# A helical minibinder at the surface of an antibiotic biosynthesis monooxygenase

The site on this antibiotic biosynthesis monooxygenase from Alphaproteobacteria posed a problem of mixed chemistry. Its helices and adjoining strands placed hydrophobic side chains beside serines and charged groups, so a binder had to cover nonpolar surface without leaving polar atoms buried and unpaired. All structures and outcomes described here were computed, and none was confirmed by experiment.

Target sequence: MSVMVVIRFPVAHSAVVEWASKNSELLDPIVKLFDKHKRISHRAATSATEFVDFDEWPSAEAYAAFKAEAGPYIEKFETAFGHRSTDAIYEMVE

Starting minibinder, 87 residues: SDVLDELQDIVSSDPELYRRLEESRDPASLRAAFRRIMERLRQRRRFRNRFSDRDLDALVDFAIEAKLGGASPEEVLHKLATILSMI

Predicted structure:
């Protein structure tokens, strides 16, 4: 059963875009793992103070495998960026 | 990546745009070219309402700096696709 993973950053989308545009090499290994673990879809939303990703994955197991492999790269990215994300996992309702 | 495919489609459908990207070393000309690419991407259904003008300007600045730093047009499109796949 597919899952929706909701990821929140405590900064607006524009801050993430600006920082990512200057540090894109830190994203490369993470983005490759989206493909490897078959991320189904990606959407984003923002307020003045928070950026939210909505990522659909084929299963909770697929996301867990992605997270385990991507963990060191995500840690490096978030440490350099200076902001931590949180995640929440929801089963898709058919 | 699907984002890279979209960017490549935009550039391949406008040969004058690609020629500008290859040949220009002028920041203003490169800005016009990359802004046009990003505006066309923003008009596509999956990217509609995904970037403010401020976001678009930051991505264009990045693209100009990469191109002037020696990246090929294809390398710049790959870098943009990487960023857009995460944000």
């Amino acid at each position: 059963m597919s899952v929706m993973v909701v990821i929140r950053f405590p900064v607006a989308h524009s801050a993430v875009v600006e920082w990512a545009s200057k540090n894109s090499e830190l994203l490369d290994p993470i983005v490759k793992l989206f493909d490897k673990h078959k991320r189904i879809s990606h959407r984003a939303a923002t307020s003045a103070t928070e950026f939210v990703d909505f990522d659909e994955w084929p299963s909770a197991e697929a996301y867990a495998a992605f997270k385990a492999e991507a963990g060191p790269y995500i840690e490096k990215f978030e440490t350099a960026f200076g902001h931590r994300s949180t995640d929440a996992i929801y089963e898709m309702v058919e | 990546s699907d984002v890279l495919d979209e960017l490549q489609d935009i550039v391949s459908s406008d040969p004058e745009l690609y020629r500008r990207l290859e040949e220009s070393r002028d920041p203003a000309s490169l800005r016009a070219a990359f802004r046009r690419i990003m505006e066309r991407l923003r008009q596509r259904r999956r990217f509609r309402n995904r970037f403010s003008d401020r976001d678009l300007d930051a991505l264009v600045d990045f693209a100009i700096e990469a191109k002037l730093g020696g990246a090929s047009p294809e390398e710049v499109l790959h870098k943009l696709a990487t960023i857009l796949s995460m944000i």

The starting binder engaged the site mainly through two helices. On helix 4, R54, D55, L59 and F62 lay along the target's surface from H13 to S24. On helix 5, T82 and I83 covered target residues between A20 and V31, while M86 reached into a hydrophobic pocket formed by target L27, I30, V31, F34 and F77. Each round changed the best design so far. Below, residues belong to the binder unless assigned to the target.

## Helices 4 and 5 against target A20, S21 and S24

In round 1, R54->A + I83->K made predicted binding far weaker. R54 had formed a salt bridge with target E18, and I83 had rested on target A20, S21 and S24. The variant could not be placed reliably, so the loss may have reflected the missing ion pair, a charge at a packed position, or both.

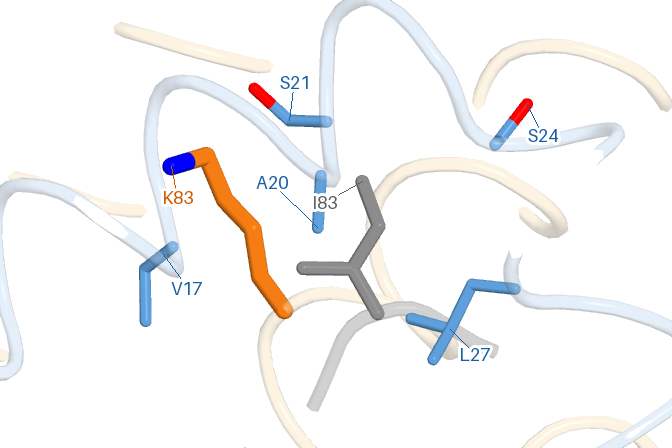
I83->K near target V17, A20, S21, S24 and L27, with the old side chain in gray, the new one in orange and target residues in blue. Here and below, any dashes link polar atoms that lie close in one sampled model; the text follows the consensus of the predictions, so the two can differ.

Round 2, F62->M + S85->A, left predicted affinity about the same. Methionine kept the ring's contact with target S21 but not S24. Alanine touched target V31 and retained the hydrogen bond to target R39, which ran through the backbone and needed no serine hydroxyl. Neither change was kept.

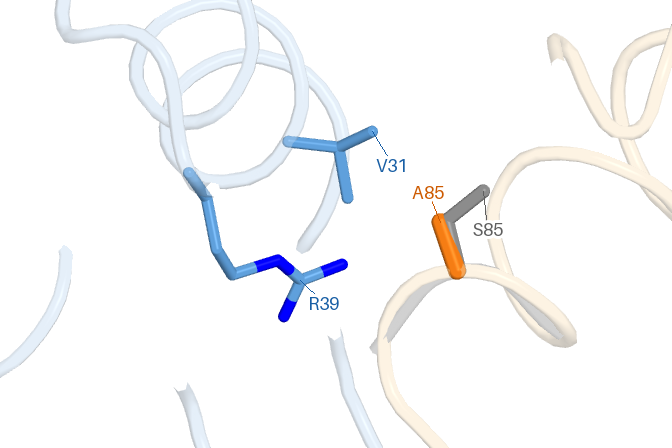
S85->A beside target V31 and R39.

With F62->L + I83->L in round 3, predicted affinity fell. Both original side chains had lain against target S21 and S24, and no dependable binding arrangement emerged for the variant. Because leucine is also hydrophobic, shape may have mattered at one or both positions.

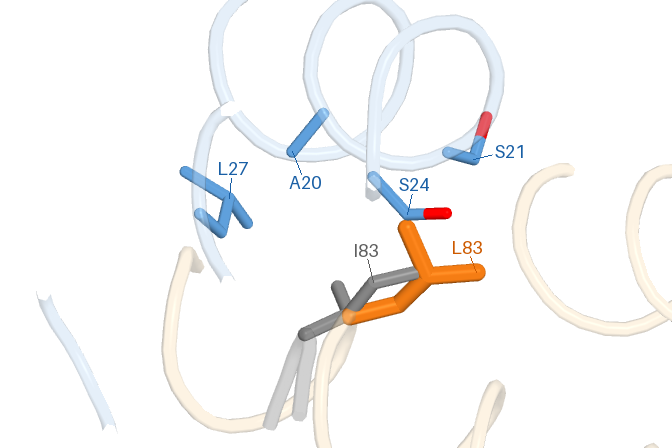
I83->L, laid onto the earlier design's pose, with target A20, S21, S24 and L27.

## The pocket at target F34 and F77

Round 4 introduced N49->H + M86->F, and predicted affinity rose sharply. Neither residue at loop position 49 made a steady contact, while F86 met the same pocket residues as methionine had. A rigid aromatic ring plausibly filled the pocket better than a flexible chain, although this round did not separate the changes. Both were carried forward.

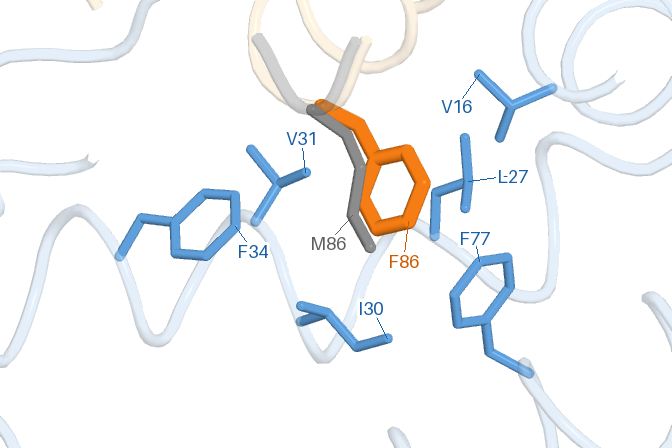
M86->F among target V16, L27, I30, V31, F34 and F77.

In round 5, R54->V + F86->M was predicted to destabilize the complex greatly. R54 no longer held a steady target contact in the best design so far, and valine made none. Methionine lost the ring's contact with target V31, making the pocket the likelier source of the loss.

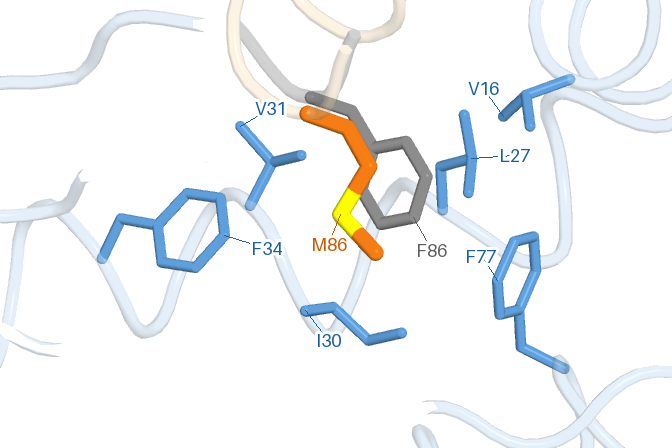
F86->M among target V16, L27, I30, V31, F34 and F77.

## The surface around target V17 and A20

Predicted binding was stronger after E6->A + A58->T in round 6. A58 had only grazed target S21, whereas the larger, branched threonine packed against target V17. Position 6 made no steady contact in either form. Elsewhere, H49 settled against target R43 and F62 left target S24. The added packing may explain the gain, but an indirect effect of A6 could not be excluded. This became the best design so far.

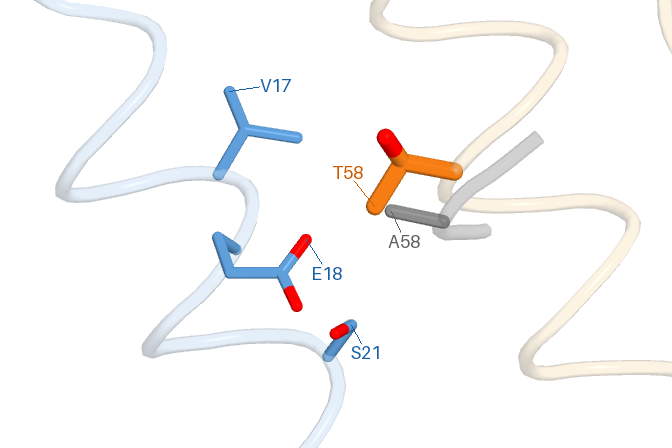
A58->T beside target V17, E18 and S21.

Round 7 combined D55->V + I83->S, and predicted affinity fell steeply. Valine touched target V17, as aspartate had. Serine exchanged isoleucine's packing on target A20 and S24 for a hydrogen bond to the backbone of target A20, which may have been poor compensation for the lost bulk.

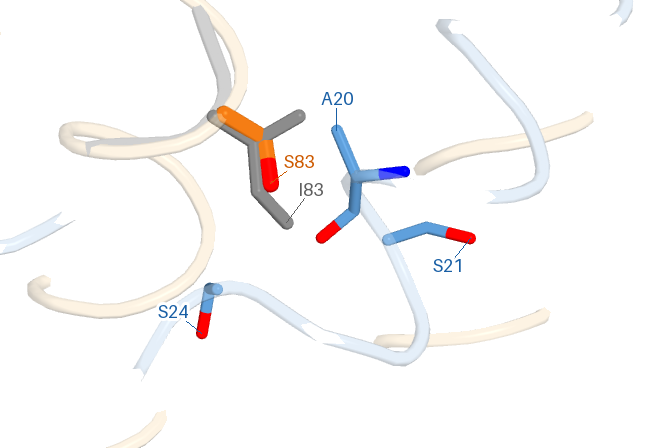
I83->S beside target A20, S21 and S24.

I83->T + F86->Y, in round 8, left predicted binding essentially unchanged. Threonine made the same hydrogen bond as serine but also packed against target A20 and S21, suggesting value in its extra methyl group. Tyrosine kept the pocket contacts except for target V31. The pair preserved branching at 83 and a ring at 86, but was not adopted.

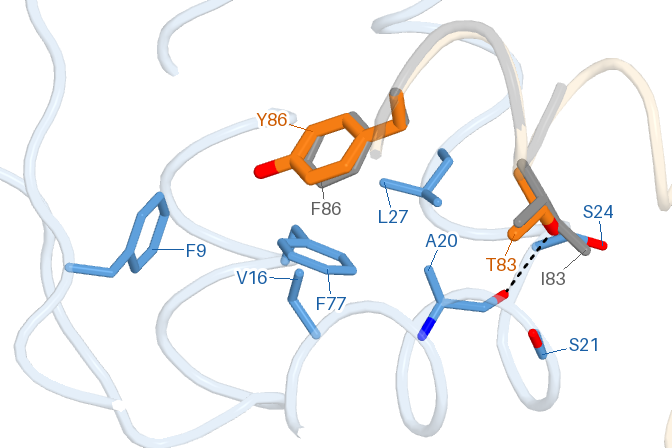
I83->T + F86->Y with target F9, V16, A20, S21, S24, L27 and F77.

## The target strand and the end of helix 5

In round 9, H49->Q + H78->Q weakened predicted binding. Q49 only brushed target R43, where histidine had packed, and Q78 lost a marginal contact with target D28. R50 also came close to target R43, so repulsion between positive charges may have added to the cost.

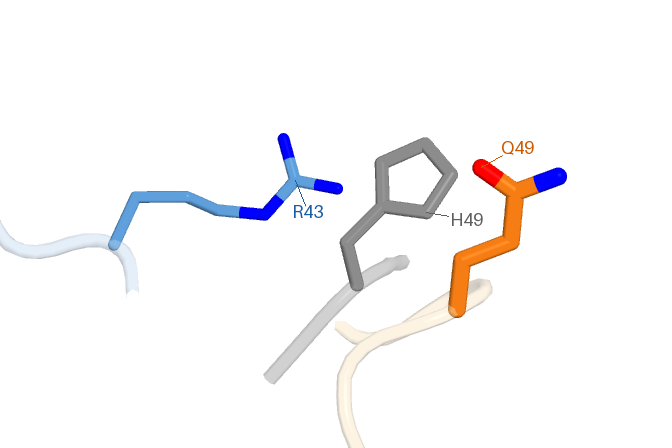
H49->Q beside target R43.

The single change F86->N in round 10 was predicted to destabilize the complex. Asparagine still touched target V31 and F34 and hydrogen bonded to target R39, but lost target L27, I30 and F77. A small amide apparently could not replace the ring's broad hydrophobic contact.

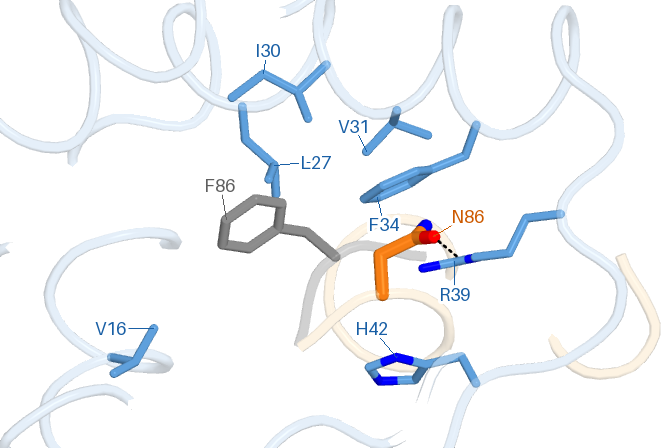
F86->N with target L27, I30, V31, F34, R39 and H42.

Round 11 tested S85->P, and predicted affinity fell. Proline retained the contact with target V31 and the backbone hydrogen bond to target R39, but T82 lost its packing on target V31. Lacking an amide hydrogen, proline may have distorted the last turn of the helix.

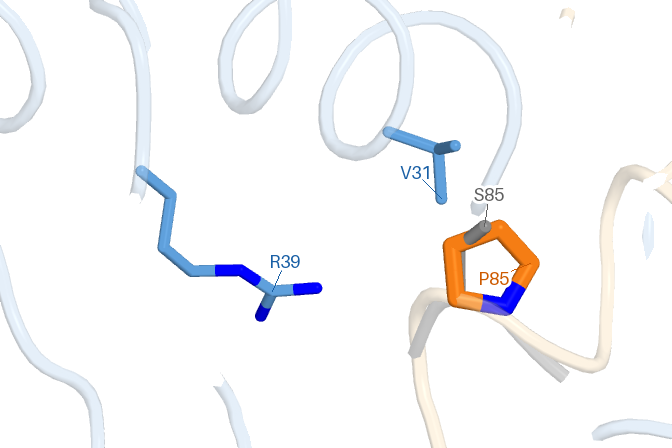
S85->P beside target V31 and R39.

## The helix 4 edge and the helix 5 core

F62->H had little effect on predicted affinity in round 12. Histidine stayed on target S21 and also reached target K22, suggesting that this polar edge accepted either ring. F62 was retained.

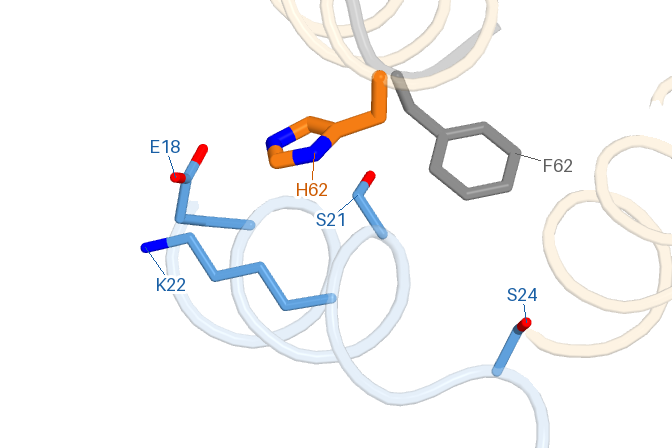
F62->H near target E18, S21, K22 and S24.

After I83->V + F86->K in round 13, predicted binding was weaker. The shorter valine kept target A20 but lost target S24. Lysine formed a salt bridge with target D53 and a backbone hydrogen bond to target H42, while giving up target I30, V31 and F34. These polar gains apparently did not repay the lost packing and the cost of stripping water from a charge.

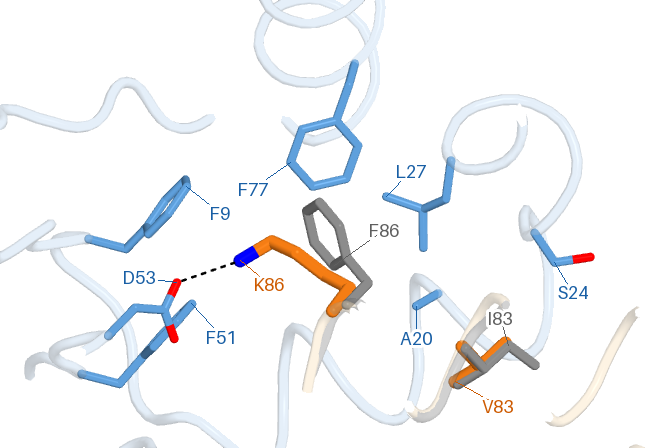
I83->V + F86->K with target A20, S24, L27, D53 and F77.

Round 14, K79->M + F86->M, lowered predicted affinity. Position 79 only skimmed target S24 with either side chain. M86 again missed target V31, consistent with a preference for a ring in the pocket, and a new hydrogen bond from R46 to the backbone of target I40 did not offset the loss.

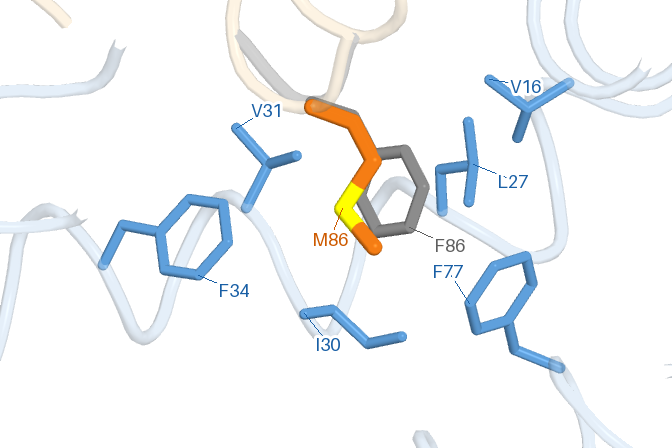
F86->M surrounded by target V16, L27, I30, V31, F34 and F77.

## The start of helix 4

In round 15, S1->G + D55->V was predicted to destabilize the complex. Position 1 remained at the fringe of target D35 and position 55 still touched target V17, so the direct contacts did not explain the result. Elsewhere, H49 left target R43 and R54 left target S14, as in round 7, hinting that D55 helped position this region.

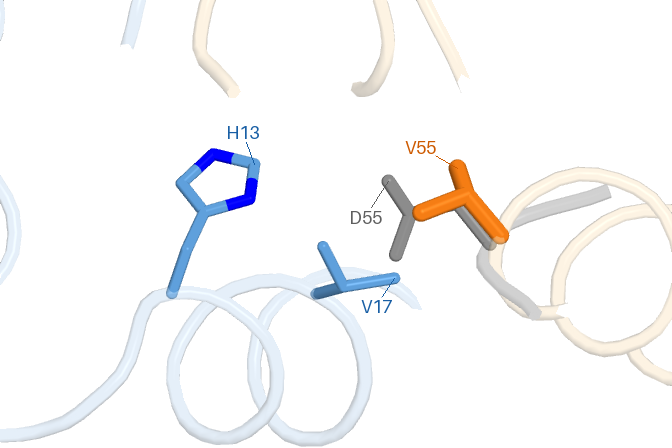
D55->V beside target H13 and V17.

With R54->E alone in round 16, predicted affinity rose. Arginine had rested on target S14, whereas glutamate made no steady contact, so the contacts offered no explanation. The charge reversal may have acted through longer-range electrostatics or the binder's own helix. The variant became the best design so far.

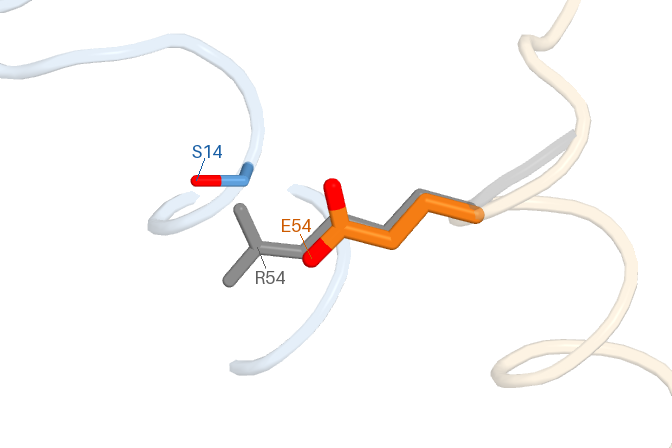
R54->E near target S14.

## The pocket and its flanks

Round 17 introduced T82->F, and predicted binding was weaker. Threonine had packed against target L27, D28 and V31 and hydrogen bonded to that aspartate. Phenylalanine reached target K32 but lost both target L27 and the hydrogen bond, suggesting that a compact hydroxyl-bearing residue suited this rim better.

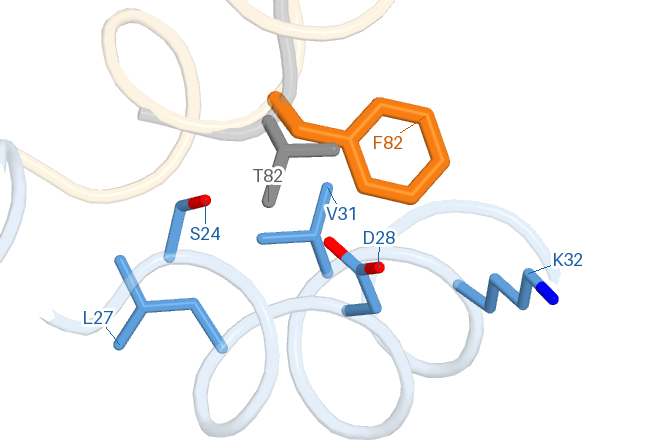
T82->F with target S24, L27, D28, V31 and K32.

Predicted affinity fell sharply with H49->D + F62->Q in round 18. Despite its complementary charge, aspartate hardly reached target R43, and R50 lost its packing on target H42. Glutamine kept the contact with target S21. Loosening of the loop was a plausible cause, though removing the ring at 62 may also have contributed.

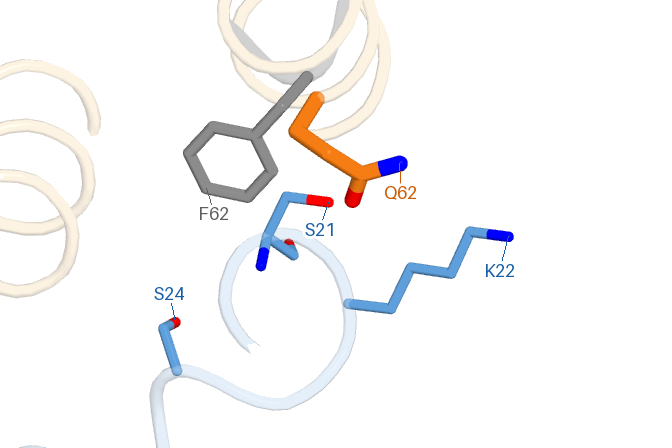
F62->Q beside target S21, K22 and S24.

In round 19, L59->V + F86->I made predicted binding far weaker. Position 59 was marginal to the interface before and after. Isoleucine gained a backbone hydrogen bond to target H42 but kept only target L27 among the pocket contacts, suggesting that hydrophobicity without sufficient reach was not enough.

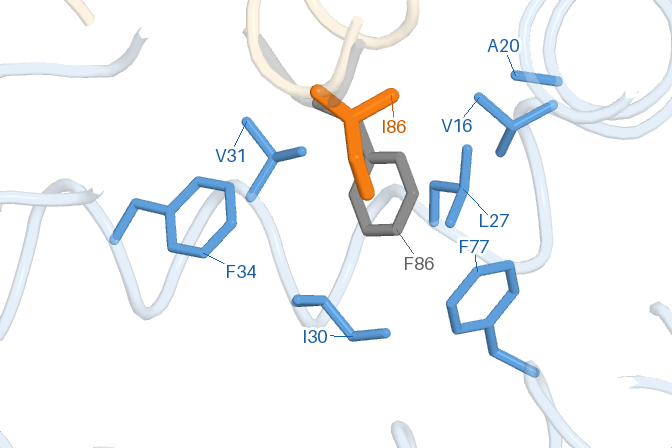
F86->I among target L27, I30, V31, F34 and F77.

## The whole interface

The best design overall came from round 16 and carried E6->A + N49->H + R54->E + A58->T + M86->F. Its predicted binding was far stronger than that of the starting design, and its interface was modelled with confidence.

Final sequence: SDVLDALQDIVSSDPELYRRLEESRDPASLRAAFRRIMERLRQRRRFRHRFSDEDLDTLVDFAIEAKLGGASPEEVLHKLATILSFI

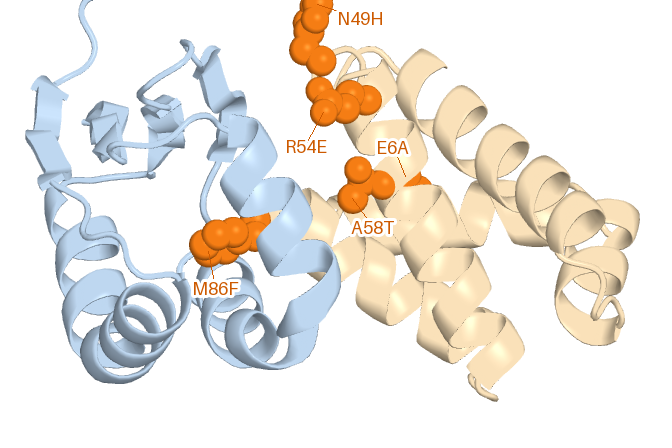
The final complex, with the target in pale blue, the binder in pale orange and side chains that differ from the start as orange spheres.

Above all, the predictions favored an aromatic ring at position 86, spanning target L27, I30, V31, F34 and F77. Around it they favored threonine at 82, hydrogen bonded to target D28, and a branched residue such as isoleucine at 83, packed on target A20. Backbone hydrogen bonds from S85 and I87 secured the end of the chain. T58 against target V17 and H49 against target R43 extended the interface, although each was tested only alongside another change. Glutamate was preferred to arginine at 54, aspartate appeared worth keeping at 55, and position 62 accepted phenylalanine or histidine.

The predictions disfavored proline at 85, a bulky ring at 82, and designs with a small, charged or aliphatic residue at 86. New hydrogen bonds or salt bridges did not raise predicted affinity when they came at the expense of filling the pocket.